# Designing a nanobody against SdhE

The target is the bacterial FAD assembly factor SdhE.

Target sequence: MNTQAPEHVDDLRRRLMYQSDHRGTKEMDIILGRFARDYVPDFSAEELADYANVLQLNDVDLYNWVTGQATPPANVVTPVLRKLLDHQPFDR

Starting nanobody, numbered sequentially rather than by an antibody scheme: QLQLVESGGGLVQAGGSMRLSCAASGSIIYALMGWHRQAPGKQRELVAAIKSDRTDYDDSVKGRFTISRDNTKNTVYLQMNSLKVEDTAVYYCARLDLLTMEAEYWGQGTQVTVSS

In silico complex, binder last:
């Protein structure tokens, strides 16, 4: 009578790292790939679940929000989405 | 099209302070914004950049200049303290491409002249 266990955190982390680099456009691969390399290795299980939901958002919307061409609705902004929106290239 | 309008420049004595403002025609809350300057006969150079709460500065201005923003006014500021004659330049506000750090939009510029 066991329910299916959630995806193991290590498998989820690997999947999200892969998905971040394979969005299908050069711009989103770079933006999300950089973010994932900086943050995903250290995400908690809660943060990984949050990021998984962020990656379900529309990439055109994400691009416009991250570049400042549009402002996300307040109710869409999760802690991990906020980290993505605040992510910047200065640490390179 | 995003429009950027700089103000606040003028003549100031060395050691003085000046605050530049850059009013944007639309939201800049998550945009990568920068201040550049161009001294006579020199290339335009990035002086300071800001995205959200993160800032970066050219070494020549660290500790003297502060970039900040007010999202409710769609405005970016450059506070310039301990000004030197070599800070004399036209100062430009820009929105920068996140991927390349190149300006996508420029303001018209505001002259800052530091006299000895």
């Amino acid at each position: 009578m066991n329910t299916q266990a959630p995806e193991h955190v290590d498998d989820l982390r690997r999947r999200l790292m892969y998905q971040s680099d394979h969005r299908g456009t050069k711009e989103m691969d770079i933006i999300l790939g950089r973010f994932a390399r900086d943050y995903v290795p250290d995400f908690s299980a809660e943060e990984l679940a949050d990021y998984a939901n962020v990656l379900q958002l529309n990439d055109v919307d994400l691009y416009n929000w991250v570049t400042g061409q549009a402002t996300p609705p307040a109710n869409v902004v999760t802690p991990v989405l906020r980290k993505l929106l605040d992510h910047q290239p200065f640490d390179r | 099209q995003l429009q950027l309008v700089e103000s606040g420049g003028g003549l100031v004595q060395a050691g003085g302070s000046m605050r530049l403002s850059c009013a944007a025609s639309g939201s800049i809350i998550y945009a990568l914004m920068g201040w550049h300057r161009q001294a006579p006969g020199k290339q335009r150079e990035l002086v300071a950049a800001i995205k959200s709460d993160r800032t970066d500065y050219d070494d020549s201005v660290k500790g003297r200049f502060t970039i900040s923003r007010d999202n409710t006014k769609n405005t970016v500021y450059l506070q310039m303290n301990s000004l030197k004659v070599e800070d004399t330049a036209v100062y430009y506000c820009a929105r920068l491409d996140l991927l390349t750090m190149e300006a996508e939009y420029w303001g018209q510029g505001t002259q800052v002249t530091v006299s000895s």

All structures and effects on binding described here come from computer modelling of the interface, not from experiment.

## The CDR2 and CDR3 loops

Trial 1. What happens when the binder takes S to K at position 52, D to W at 56, L to V at 98 and L to K at 99?

Prediction: The effect is strongly negative, and the starting design remains the incumbent, the best design so far. In that design, binder S52 hydrogen-bonds to target D86, while binder D56 and L98 rest against target F90 and P89, respectively. Binder L99 lies against target E27, I30 and I31. The variant cannot be placed reliably on the target. A charged lysine may suit the two isoleucines poorly, but any of the four swaps could be responsible.

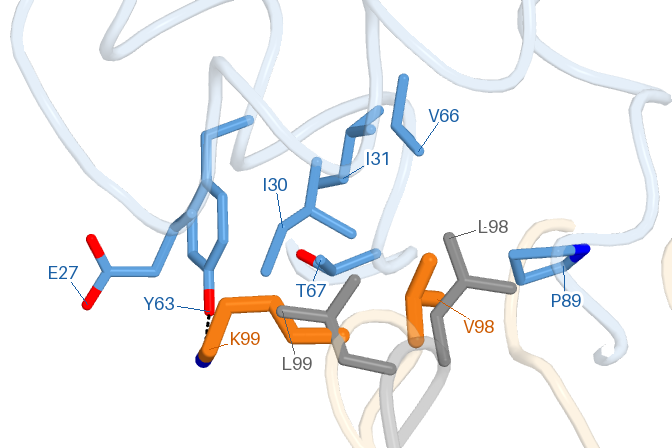
L to K at position 99 and L to V at 98 near target E27, I30, I31 and P89, with old side chains gray, new ones orange and target residues blue. These views use one predicted model apiece and draw its polar contacts as dashes; the discussion ignores those that don't recur across predictions.

Trial 2. How does R to Y at binder position 95 affect the interface?

Prediction: The modelled interface improves greatly, and this variant becomes the incumbent. The CDR3 arginine only grazes target G68 and Q69, whereas tyrosine hydrogen-bonds to the backbone of target T67. Binder L98 also gains contact with target V66. The rigid ring probably holds its hydroxyl where the backbone can use it, an arrangement the flexible arginine does not achieve.

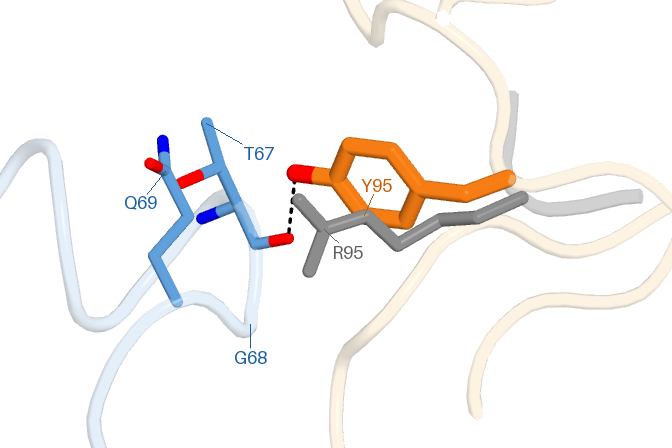
R to Y at position 95, beside target T67, G68 and Q69.

## CDR1 and the lysine of CDR2

Trial 3. What follows from Y to T at binder position 30?

Prediction: The swap is predicted to be highly deleterious and is dropped. In CDR1, Y30 lies against target P72 and L85, but with threonine no dependable binding arrangement emerges. In this sequence context, losing the ring's nonpolar contacts seems to go uncompensated.

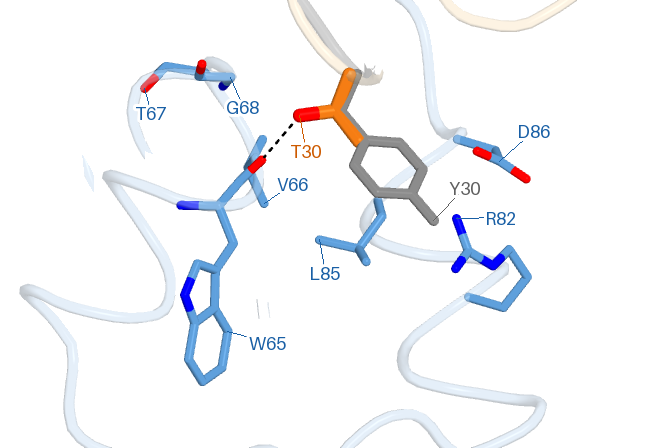
Y to T at position 30, with target W65, G68 and L85.

Trial 4. What is the combined effect of I to V at binder position 29, A to L at 31, K to I at 51 and Y to M at 95?

Prediction: The modelled interface deteriorates sharply, so the incumbent stays. Binder I29 only brushes target T71, as binder A31 does target T67 and G68. Binder K51, however, hydrogen-bonds to the backbone of target V66, L85 and H87, and binder Y95 to that of target T67. The variant has no trustworthy placement. Isoleucine and methionine side chains cannot donate those bonds, a plausible cause that this trial does not isolate.

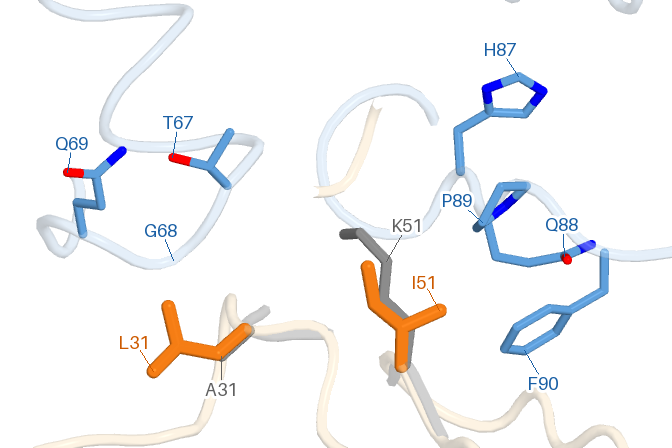
K to I at position 51 and A to L at 31, overlaid on the incumbent's pose near target T67, G68, H87 and Q88.

Trial 5. What does K to L at binder position 51 do alone?

Prediction: The effect is strongly negative, and lysine is retained. Besides bonding to the backbone, K51 leans on target H87 and Q88, whereas the leucine variant's position is unresolved. Leucine offers hydrocarbon but no ammonium group, which suggests that this site needs a long hydrogen-bond donor to reach the target's carbonyl oxygens.

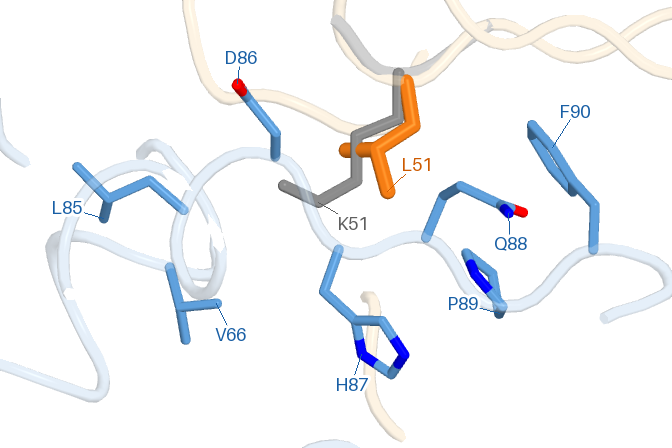
K to L at position 51, overlaid on the incumbent's pose near target V66, L85, H87 and Q88.

## Nonpolar patches on the target's helices and loops

Trial 6. How does the binder fare with I to V at position 29, S to Y at 52, D to N at 56 and L to Y at 99?

Prediction: The set is predicted to be severely deleterious and is discarded. In the incumbent, S52 bonds to target D86, D56 touches target F90, and L99 meets the target helix bearing E27, I30 and I31. Binder I29 makes little contact. The variant does not dock convincingly. Tyrosine may be too bulky at 52 or 99, though the individual effects cannot be separated.

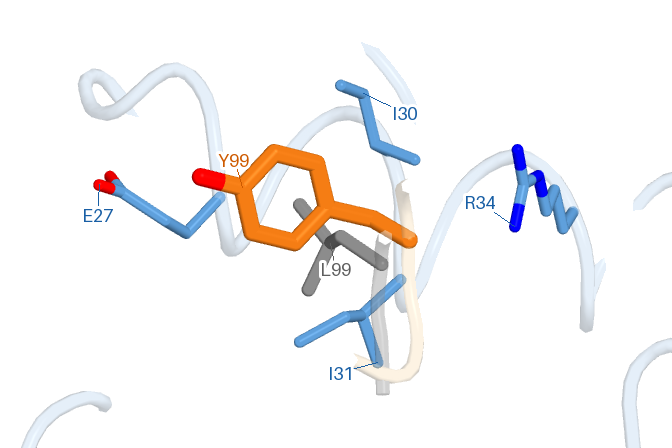
L to Y at position 99, facing target E27, I30, I31 and R34.

Trial 7. What results from Y to A at binder position 30?

Prediction: The modelled interface deteriorates greatly, leaving the incumbent in place. No reliable complex forms in the model. Alanine's methyl group is presumably too small to replace the ring against target P72 and L85, and it offers no side-chain hydrogen bond in exchange.

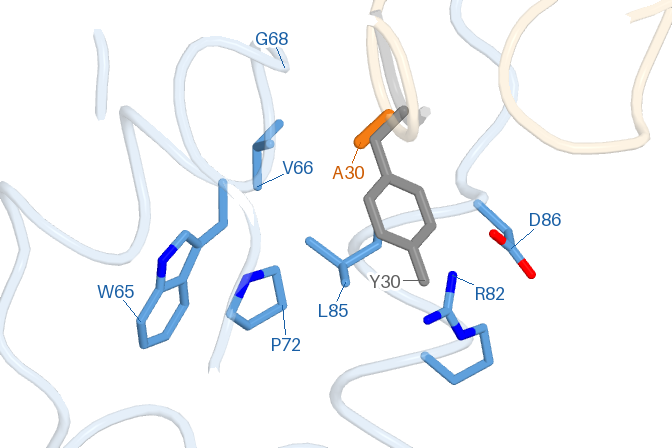
Y to A at position 30, near target W65, P72 and L85.

Trial 8. How does the interface respond to L to F at binder position 32?

Prediction: The effect is negative by a wide margin, and leucine stays. At this CDR1 position both side chains contact target P89 and F90, but with phenylalanine, binder M101 loses its contact with P89. The larger ring may crowd a shared nonpolar patch, although so modest a change in contacts does not fully explain so large a decline.

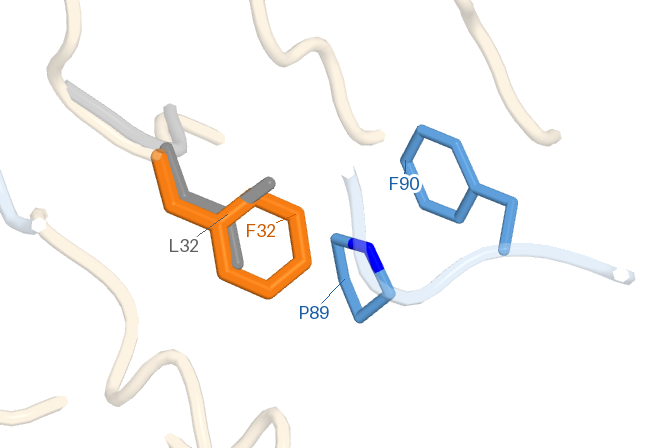
L to F at position 32, beside target P89 and F90.

Trial 9. What happens with Y to E at binder position 30?

Prediction: This swap is predicted to be strongly deleterious and is not kept. The variant's placement is too uncertain to show new contacts. Glutamate would bring a charge to where tyrosine meets the nonpolar target residues P72 and L85, and nearby target D86 might repel it.

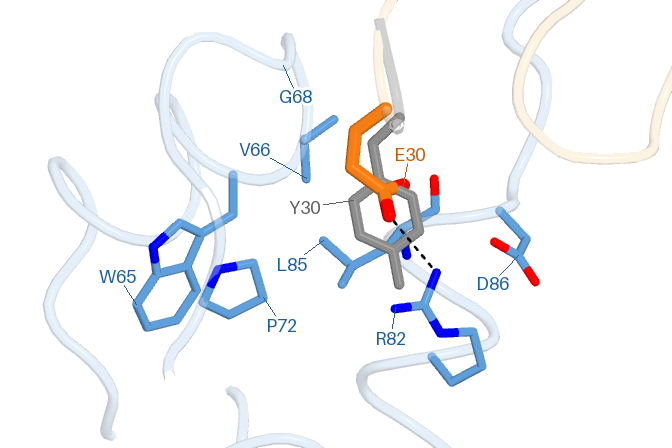
Y to E at position 30, with target P72, R82, L85 and D86.

## Around target T67 and the stretch from L85 to F90

Trial 10. What is the effect of A to N at binder position 31?

Prediction: The modelled interface deteriorates steeply, and the incumbent holds. A31, in CDR1, makes only glancing contact with target T67 and G68, yet the asparagine variant finds no credible fit. The contacts alone do not explain this, though there may be little room for a larger polar group.

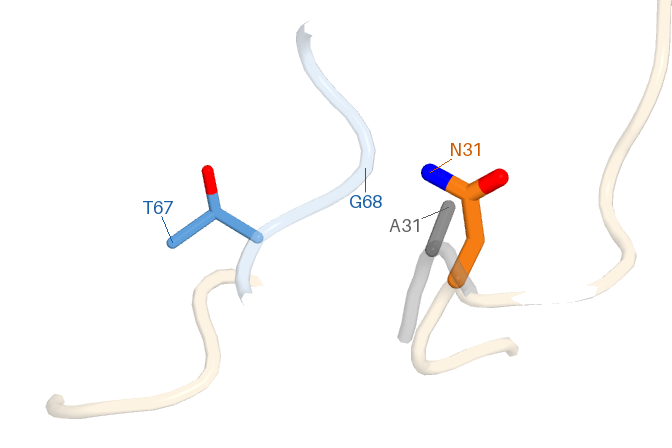
A to N at position 31, next to target T67 and G68.

Trial 11. How does S to Q at binder position 52 turn out?

Prediction: A large negative effect leaves serine in place. Its hydroxyl bonds to target D86 at close quarters, while the glutamine variant cannot be positioned with confidence. Glutamine can also form hydrogen bonds, so polarity appears insufficient here, and serine's short reach probably matters too.

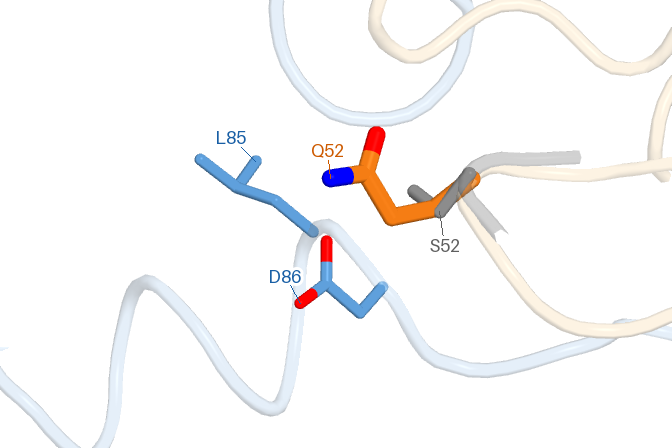
S to Q at position 52, beside target L85 and D86.

Trial 12. What comes of M to S at binder position 101?

Prediction: The swap is predicted to be highly deleterious, so methionine remains. M101 reaches from CDR3 to target P89 and F90, whereas serine makes no lasting contact with the target. A long, flexible, nonpolar chain can mould itself to those rings, and serine is probably too short and polar to do so.

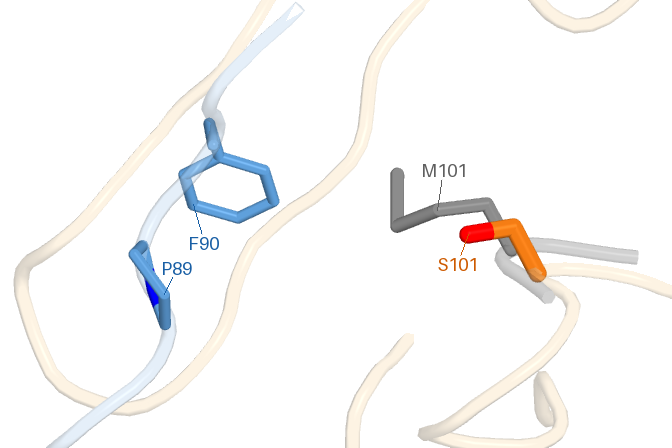
M to S at position 101, with target P89 and F90.

Trial 13. What happens when Y to R at binder position 30 accompanies I to T at 50, S to G at 52 and D to G at 56?

Prediction: The modelled interface deteriorates severely, and none of the swaps carries forward. They replace the ring against target P72 and L85, the hydroxyl bonded to target D86, and side chains near target F90, which binder D56 contacts and binder I50 merely skims. No well-defined complex results. The glycines could also loosen CDR2, but the cause cannot be assigned to one swap.

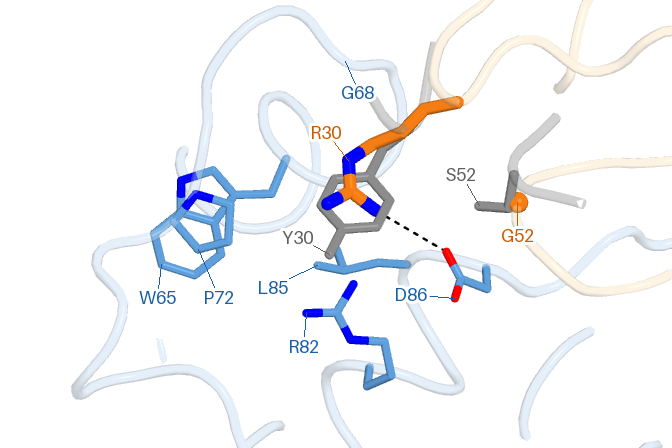
Y to R at position 30 and S to G at 52, near target P72, R82, L85 and D86.

Trial 14. What does K to P at binder position 51 do?

Prediction: The effect is strongly negative, and the incumbent is unchanged. As with leucine, the model settles on no clear binding mode. Proline cannot reproduce lysine's bonds to the backbone of target V66, L85 and H87, and may distort CDR2 as well. The missing donor is an explanation that fits isoleucine, leucine and proline alike.

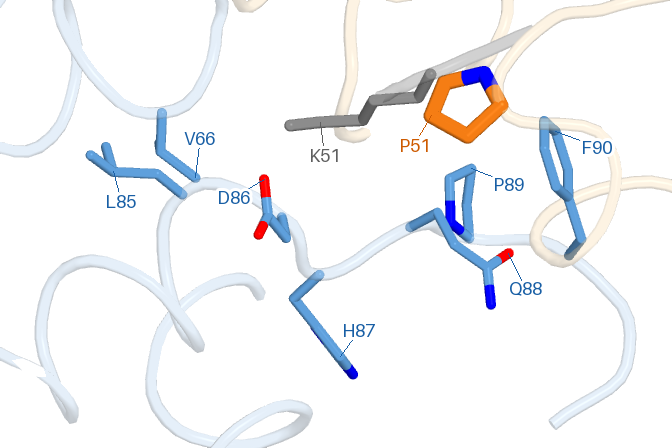
K to P at position 51, overlaid on the incumbent's pose near target V66, L85 and H87.

## CDR1 beside target W65, G68 and R82

Trial 15. How does the binder fare with Y to T at position 30, R to S at 54, T to S at 100 and A to P at 103?

Prediction: The combination is predicted to be beneficial, and all four swaps enter the new incumbent. Where binder Y30 lies against target P72 and L85, T30 hydrogen-bonds to the backbone of target W65 and G68. In CDR2, S54 keeps arginine's contacts with target Q88 and F90. CDR3 positions 100 and 103 have no persistent target contact before or after. Binder K51 shifts its packing from target H87 and Q88 to P89, and binder L98 loses target V66.

The same threonine is strongly deleterious alone in trial 3, so its companions change the predicted outcome. They may adjust the loops so that its hydroxyl reaches the target backbone, but the contacts do not reveal which of them matters.

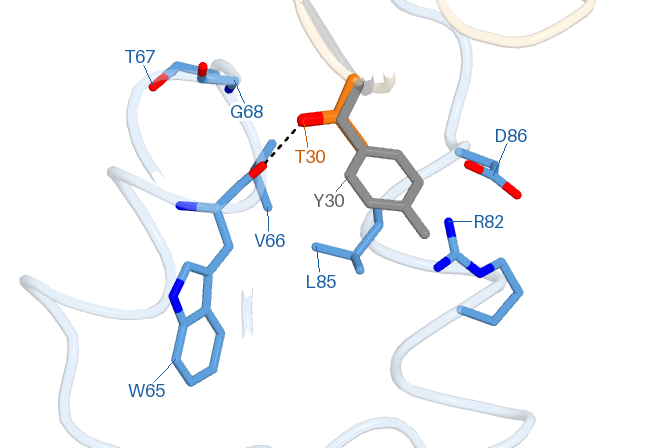
Y to T at position 30, beside target W65, V66, T67 and G68.

Trial 16. What follows from I to D at binder position 29?

Prediction: The modelled interface improves, and the swap joins the incumbent. In the preceding design I29 has no stable target contact, whereas aspartate forms a salt bridge with target R82. Binder T30 also gains contact with target L85, and the backbone of binder T55 hydrogen-bonds to target R92. The new carboxylate sits near the negative charge of target D86, but the gains appear to outweigh any repulsion.

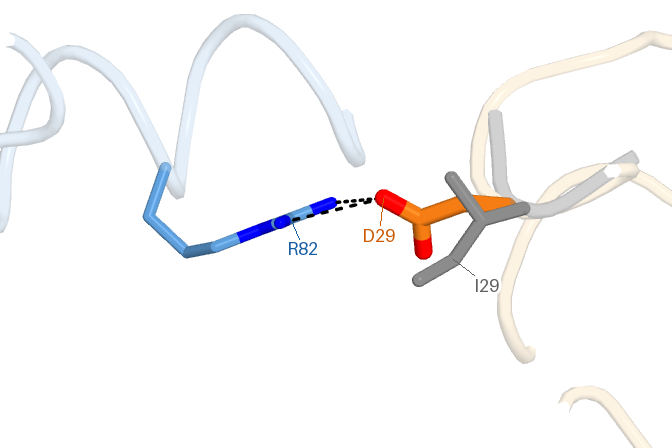
I to D at position 29, with target R82.

## The whole interface

The best design overall is the incumbent from trial 16. It carries R to Y at position 95, Y to T at 30, R to S at 54, T to S at 100, A to P at 103 and I to D at 29. Its interface is modelled with confidence and is predicted to be far better than that of the starting design.

Final sequence: QLQLVESGGGLVQAGGSMRLSCAASGSIDTALMGWHRQAPGKQRELVAAIKSDSTDYDDSVKGRFTISRDNTKNTVYLQMNSLKVEDTAVYYCAYLDLLSMEPEYWGQGTQVTVSS

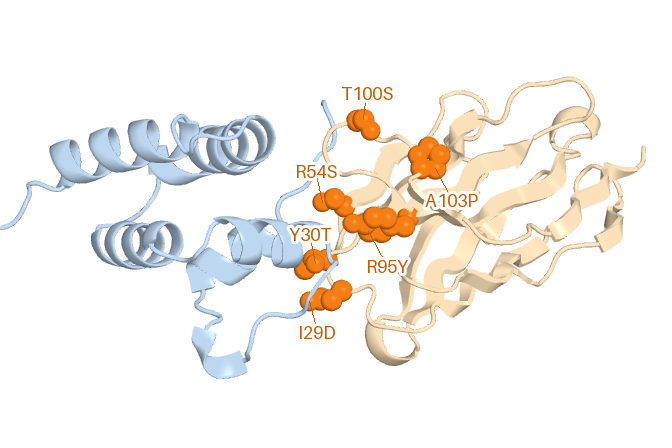
The final complex, with the target pale blue, the binder pale orange and side chains that differ from the start as orange spheres.

The predictions favor a binder that offers hydrogen bonds to SdhE's exposed backbone: lysine at 51 for target V66 and L85, and tyrosine at 95 for target T67. Threonine at 30 does the same for target W65 and G68, but is favored only alongside the swaps at 54, 100 and 103. Without them, tyrosine is preferred to every alternative tried. The predictions also favor a small hydroxyl at 52 for target D86 and an acidic side chain at 29 for target R82.

Nonpolar packing supports these bonds in the model. Binder L32, A49, L98 and M101 gather around target P89 and F90, flanked by binder S54 and D56, while binder L99 covers target I30 and I31. The preference for leucine at 98 and 99 is less certain, since those positions change only in groups.

The predictions argue against removing the donor at 51, enlarging the side chains at 31, 32 or 52, putting a short polar residue at 101, or replacing the ring at 30 in isolation.